The target was a DUF501 domain-containing protein from a Spirochaetota bacterium.

Target sequence: MYTLTQRDEQVLRWQLKGTTDAVAGIFEKCDYGFPQIVLLSPKAGSMVDYQSLSNILWLTCPYLNDEIHELENKGYIAKIETFINTDEVLKREMLKAHSHFYFFRKSVYEKYIHKEIEDEYLHVMKRGIGGLQEPVHLKCLHLHYAHYRICESNIAGRIVYHLLQQKVNCDDAICRVSLQK

Starting minibinder sequence: SFKEFIEKFREESGGDEEVVERFAPKMKKAFNMVIEFNDDDDDDDDDDYRFLQVMFSVLFEVVISELKEQ

Here is the predicted structure of the unmutated complex.
């Protein structure tokens, strides 16, 4: 995971159209060196930011956001959900991905809050990736794709990766405009 | 067609009949599911074909991974 440089913060302010205060680090950069997947900080000053803890990963690349939004517009959330739920091995992999996401959020909480997570918050975190449950139910392909990049068991994100024909970089270094005066 | 996809899969597996035998029932389920998605409206035929290819790719990866674990 990359630590944010001032250049990274400048790009992220443009990508997010706002503050970078909730960004704890960068998991993945595109081939042009711009952030694509970031870790959200569960810490907001002396308090816990529950929205950031719930999502934990955020896809910041405008190319990927647009392409994945088009997949959602074409009805792929339902198609992917149906496909995964017809195969026992695919469902089992998605349950592994859910387990990974739970422990990932728990470890991030403990790292940034510097204490064990309270039982009240454990109930919120036992929910899967964007509402993932048995049977597998999908809400957001962007989060599944982001999670797939750190967890190979996320079949939903893997399907997204294949639907993109593995083209995960834009052609024109879109984010470079954020560095121009 | 389904026959074209089976032949392509056989080529990609290097002609491994054990892989084909494990994969074939999953491919048939995936093919039937695409037929159910594709109502009698032809507007999305290219998208359905692309999704079918993706489903086969993902199922292939899963079958190969299972065989390596044995």
């Amino acid at each position: 995971m990359y630590t944010l440089t001032q250049r990274d913060e400048q790009v992220l302010r443009w990508q997010l159209k706002g503050t970078t205060d909730a960004v704890a680090g960068i998991f993945e950069k595109c081939d042009y060196g711009f952030p694509q997947i970031v870790l959200l900080s569960p810490k907001a000053g002396s308090m816990v930011d529950y929205q950031s803890l719930s999502n934990i990963l955020w896809l910041t690349c405008p190319y990927l956001n647009d392409e994945i939004h088009e997949l959602e517009n074409k009805g792929y959330i339902a198609k992917i959900e149906t496909f995964i739920n017809t195969d026992e091995v695919l469902k089992r992999e998605m349950l592994k991905a859910h387990s990974h996401f739970y422990f990932f959020r728990k470890s991030v909480y403990e790292k940034y809050i510097h204490k064990e997570i309270e039982d009240e918050y454990l109930h919120v975190m036992k929910r899967g990736i964007g509402g993932l449950q048995e049977p597998v139910h999908l809400k957001c392909l962007h989060l599944h794709y982001a999670h797939y990049r750190i967890c190979e068991s996320n079949i939903a994100g893997r399907i997204v990766y294949h639907l993109l024909q593995q083209k995960v970089n834009c052609d024109d270094a879109i984010c470079r405009v954020s560095l121009q005066k | 067609s389904f026959k074209e996809f089976i032949e392509k899969f056989r080529e990609e597996s290097g002609g491994d009949e054990e892989v084909v035998e494990r994969f074939a029932p999953k491919m048939k389920k995936a093919f039937n599911m695409v037929i159910e998605f594709n109502d009698d409206d032809d507007d999305d035929d290219d998208d359905d074909y692309r999704f079918l290819q993706v489903m086969f790719s993902v199922l292939f990866e899963v079958v190969i991974s299972e065989l390596k674990e044995q």

All structures and binding outcomes described here were predicted by computation, and none was measured in an experiment.

## Design 1: D48L and R50Y

Both changes fell in the binder's third helix, where Asp48 formed a salt bridge with target Lys79 and Arg50 rested against target Gln165. Predicted binding stayed about level with the starting design, which remained the best design so far.

Leu48 only grazed Lys79, but binder Asp41 took over the salt bridge. Tyr50 lay against target Leu163 and Gln165 and hydrogen-bonded to the backbone of His162 and Leu163. Gains and losses may have cancelled.

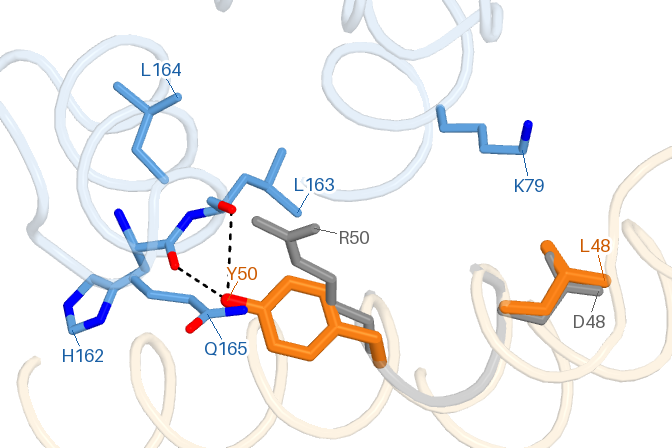
R50Y and D48L with target Lys79, His162, Leu163 and Gln165, showing old side chains in gray, new ones in orange and target residues in blue. Each close-up shows one of several predicted models, with close polar atoms joined by dashes; only those that persist from model to model count as bonds in the text.

## Design 2: K26R and E61W

Lys26, in the binder's second helix, formed a salt bridge with Asp87 in a target loop. Glu61, in the third helix, formed one with target Arg158 and hydrogen-bonded to His162. In this variant, predicted recognition of the target was far better, and it became the best design so far.

Arg26 kept the bridge to Asp87, while Trp61 lay against target Glu93, Ile155 and Arg158. A broad ring can cover both a hydrophobic residue and the carbon stems of charged ones, which may be worth more than an exposed salt bridge. Contacts along the binder's second helix also shifted, and neither change could be credited alone.

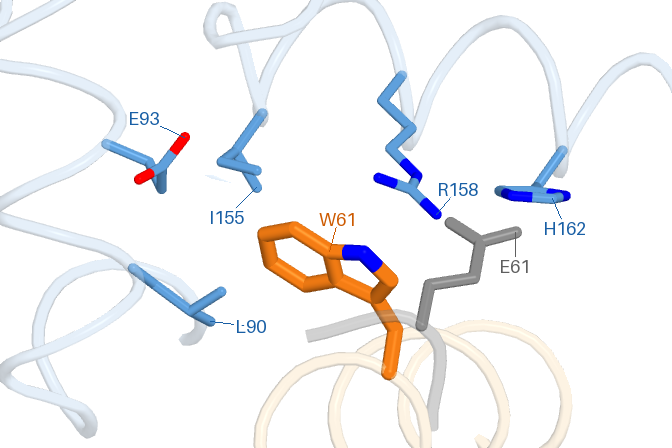
E61W with target Leu90, Glu93, Ile155, Arg158 and His162.

## Design 3: S57T and W61Y

In the binder's third helix, Ser57 had no lasting contact with the target, and Trp61 covered target Glu93, Ile155 and Arg158. One would have expected this variant, from the prediction, to bind about as tightly as design 2, which stayed the best so far.

Thr57 brushed target His162, and Tyr61 kept only a light touch on Arg158. Binder Arg50 gained a hydrogen bond to the backbone of target Leu163, possibly offsetting the smaller ring's lost coverage.

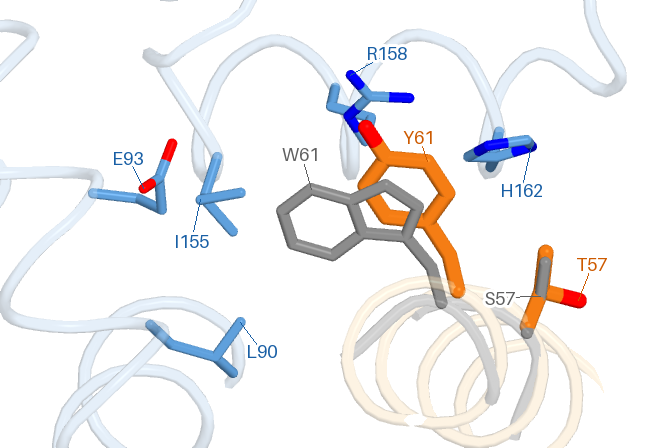
W61Y and S57T with target Glu93, Ile155, Arg158 and His162.

## Design 4: V54F and L59S

Binder Val54 nestled against target Ile159, His162 and Leu163, and Leu59, on the same helix, met target Phe83. With both changes in place, predicted binding was far weaker than for design 2.

The binder could not be placed reliably, so its new contacts were unknown. Phenylalanine may have been too large for valine's niche, and serine may have left Phe83 without a hydrophobic partner.

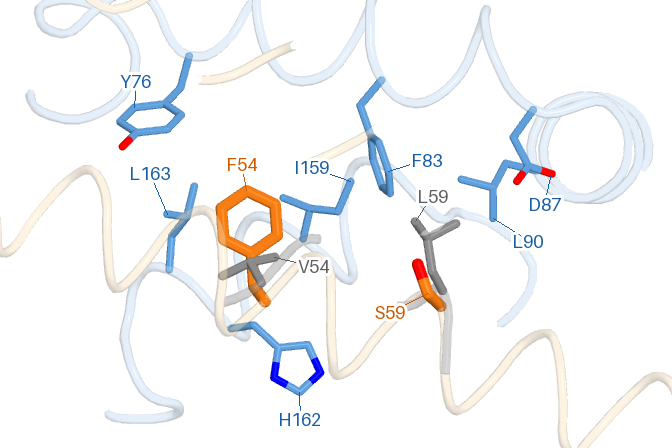
V54F and L59S with target Phe83, Leu90, Ile159, His162 and Leu163.

## Design 5: L59R and E66R

Along the binder's third helix, Leu59 touched target Phe83 and Glu66 leaned on target Val89. When the two arginines were introduced into design 2, predicted binding declined sharply.

Again no trustworthy arrangement emerged. Both designs that put a polar residue at position 59 fared badly, suggesting a need for a hydrophobic side chain there, although each carried a second change.

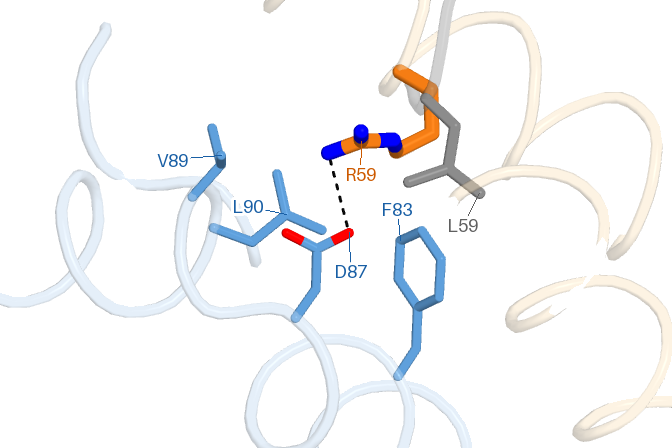
L59R with target Phe83, Asp87, Val89 and Leu90.

## Design 6: M33L and S57T

Met33, in the binder's second helix, touched target Thr86, while Ser57, in the third, had no regular partner. The computed verdict was that the pair strengthened binding, making this the best design so far.

Leu33 reached target Phe83 as well as Thr86, and Thr57 settled against target His162. Binder Phe37 gained contact with target Lys79 and Thr82, while binder Lys29 and Ala30 lost their contacts. Leucine's branched shape and threonine's extra methyl group plausibly made a snugger fit, though their shares could not be separated.

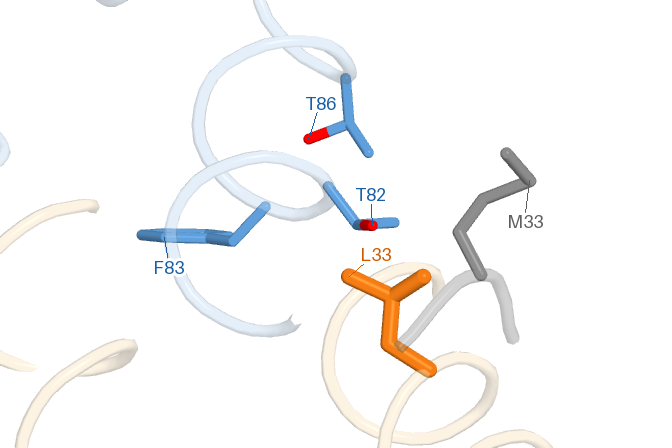
M33L with target Thr82, Phe83 and Thr86.

## Design 7: F37Q and S65K

Phe37, in the binder's second helix, lay across target Lys79 and Thr82, and Ser65, in the third, made no persistent contact. Predicted binding went down relative to design 6.

Gln37 only skimmed the ring's former partners. Lys65 formed a salt bridge with target Glu93 but also came near the like charge of target Lys96. Lost nonpolar contact, perhaps with some repulsion, seemed to outweigh the new bridge.

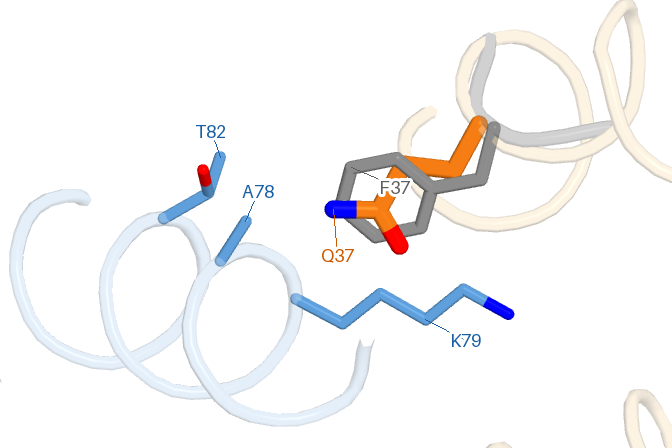
F37Q with target Ala78, Lys79 and Thr82.

## Design 8: M55F and E66H

In the binder's third helix, Met55 pressed against target Phe83 and Glu66 against target Val89. In this variant, predicted recognition was far poorer than in design 6.

The modelled complex was too uncertain to show contacts. A rigid ring may not fit where flexible methionine did, but the histidine could also have contributed.

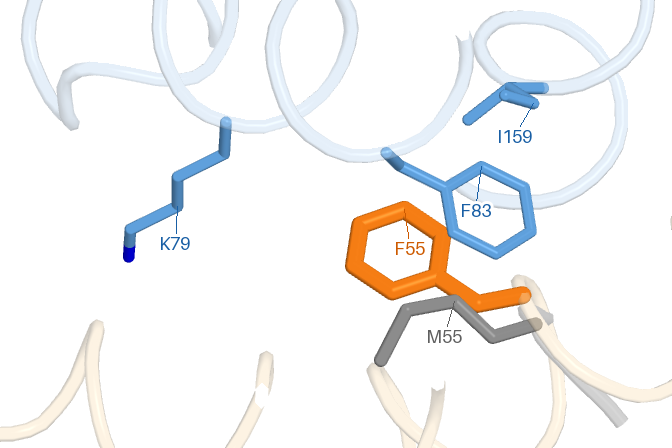
M55F with target Lys79, Phe83 and Ile159.

## Design 9: F37Q and M55F

Binder Phe37 covered target Lys79 and Thr82, and binder Met55 met target Phe83. One would have expected this variant, from the prediction, to bind far more weakly than design 6.

Its position on the target was again unresolved. The other change differed from that in design 8, so the shared M55F became the likelier cause, perhaps through crowding at Phe83.

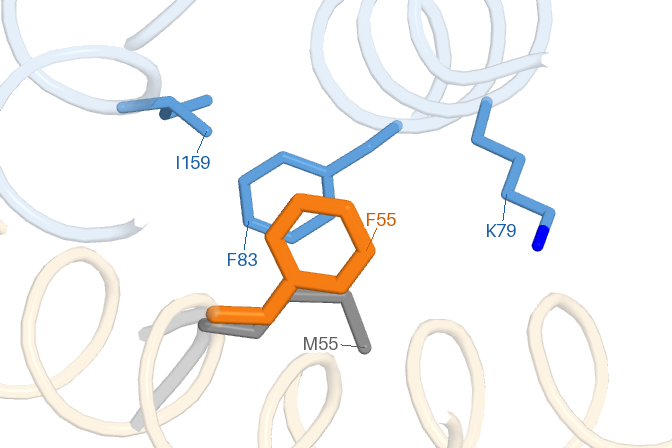
M55F with target Lys79, Phe83 and Ile159.

## Design 10: F56L and V63R

Phe56 and Val63 both sat in the binder's third helix without steadily touching the target. With these changes in place, predicted binding was far weaker than for design 6.

Neither new residue engaged the target. Binder Trp61 lost target Glu93, binder Leu59 replaced Val58 against target Leu90, and binder Glu69 gained a salt bridge to target Lys96. These shifts did not explain so large a drop. The original residues may have supported the binder's own fold.

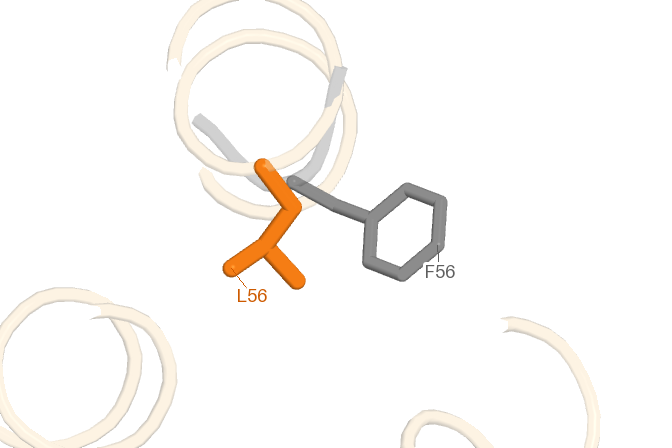
F56L, with no target residue near enough to be drawn.

## Design 11: F37Q and R50L

Binder Phe37 rested on target Lys79 and Thr82, and binder Arg50 on target Leu163. When both changes were introduced into design 6, predicted binding declined.

Leu50 touched target Leu163 and Gln165, but Gln37 had no stable partner. Binder Leu33 lost target Phe83, while binder Lys29 and Ala30 regained their earlier contacts. The ring at position 37 may have helped hold the second helix in its more favorable seat.

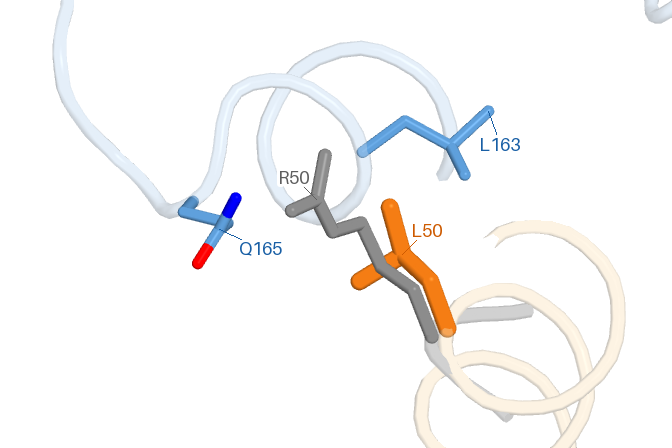
R50L with target Leu163 and Gln165.

## Design 12: F37Q and V63R

Binder Phe37 contacted target Lys79 and Thr82, whereas binder Val63 had no consistent target contact. The computed verdict was that the pair greatly weakened binding compared with design 6.

Gln37 just brushed Lys79, and Arg63 found no partner. As in design 10, binder Leu59 replaced Val58 against target Leu90. That recurrence suggested that a long, charged residue at position 63 disturbed how the third helix sat.

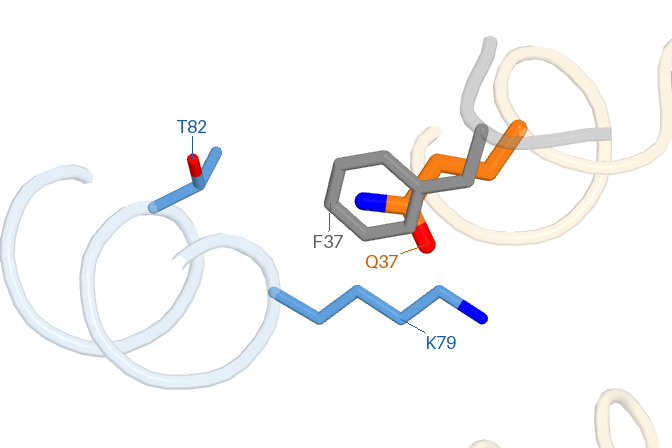
F37Q with target Lys79 and Thr82.

## Design 13: V62A and E69S

Toward the end of the binder's third helix, Val62 touched target Val89 and Leu90, and Glu69 formed a salt bridge with target Arg92. Predicted binding went down from that of design 6.

Ala62 reached only Val89, and Ser69 made no lasting contact. Shortening the side chains gave up both hydrophobic coverage and a charge pair, and either loss could have mattered.

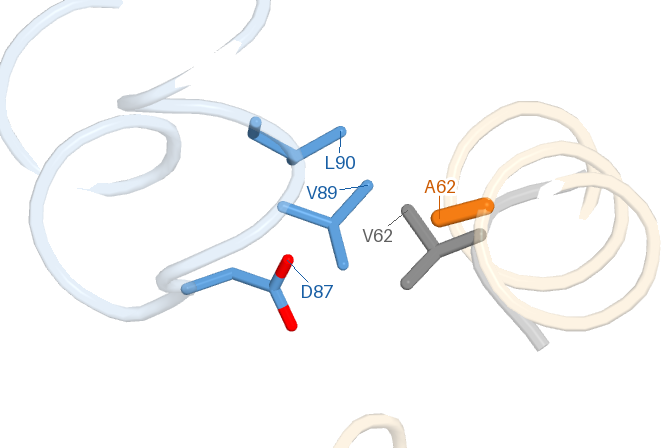
V62A with target Asp87, Val89 and Leu90.

## Design 14: F37N and R50N

Binder Phe37 lay against target Lys79 and Thr82, and binder Arg50 against target Leu163. In this variant, predicted recognition was poorer than in design 6.

Neither asparagine held a contact, and the second helix's contacts shifted as in design 11, with binder Leu33 leaving target Phe83. Asparagine was probably too short and polar to replace either side chain.

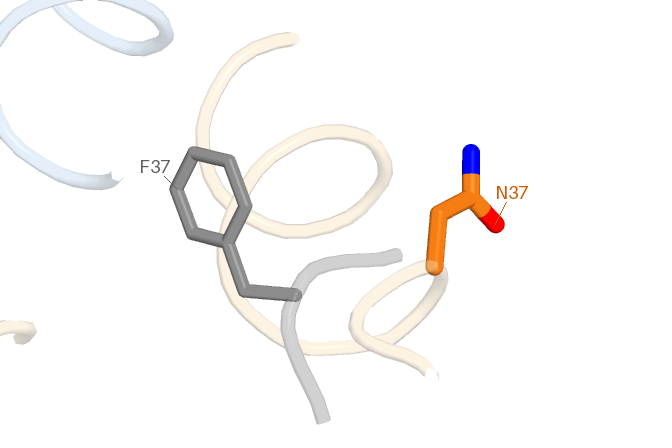
F37N, with the old binder laid onto the new pose and no target residue near enough to be drawn.

## Design 15: R26S and F51M

Arg26, in the binder's second helix, lay against target Asp87 and formed a salt bridge with it. Phe51, in the third, met target Tyr76 and Lys79. One would have expected this variant, from the prediction, to bind far more weakly than design 6.

Ser26 offered Asp87 only a hydrogen bond, and Met51 kept only Tyr76. Binder Asp47 lost its salt bridge to target Lys74, and binder Val58 moved from target Phe83 and Leu90 to Ile155, Arg158 and Ile159. Weakening two separate anchors may have let the binder slip.

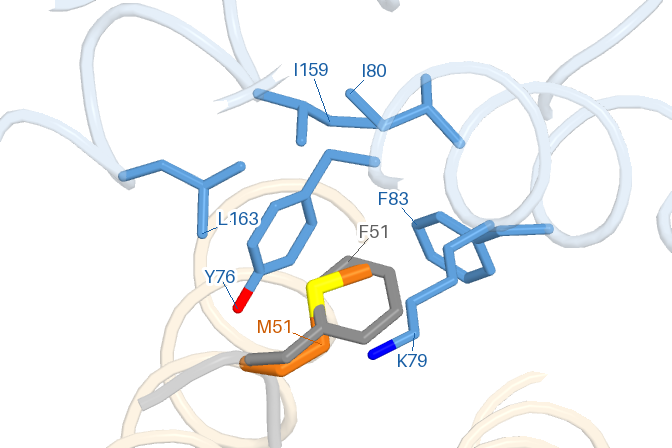
F51M with target Tyr76, Lys79, Ile80 and Phe83.

## What the target wants

Design 6 was the best overall. It carried K26R, E61W, M33L and S57T and was predicted to bind far better than the starting design, with a confidently modelled interface.

Final sequence: SFKEFIEKFREESGGDEEVVERFAPRMKKAFNLVIEFNDDDDDDDDDDYRFLQVMFTVLFWVVISELKEQ

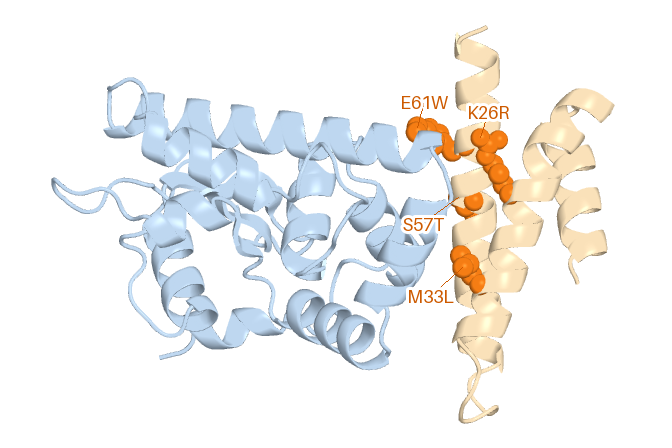
The whole final complex, with the target in pale blue, the binder in pale orange and side chains that differ from the start as orange spheres.

The predictions favored a closely fitted hydrophobic center. Binder Leu33, Met55, Val58 and Leu59 gathered around target Phe83, Val58 and Val62 covered Leu90, and Val54 and Thr57 met His162. Around this center they favored aromatic rings: binder Phe37 and Phe51 by target Lys79, and Trp61 over target Glu93, Ile155 and Arg158, although a design with Tyr61 did about as well. At the edges they favored complementary charges, pairing binder Arg26, Asp47 and Glu69 with target Asp87, Lys74 and Arg92, respectively.

The predictions disfavored designs with bulky rings at binder positions 54 or 55, polar residues at 37 or 59, smaller side chains at 26, 51, 62 or 69, or arginine at 63, even though that position lay off the interface. Because changes always came in pairs, the best-supported warnings are those that recurred, at positions 37, 55, 59 and 63.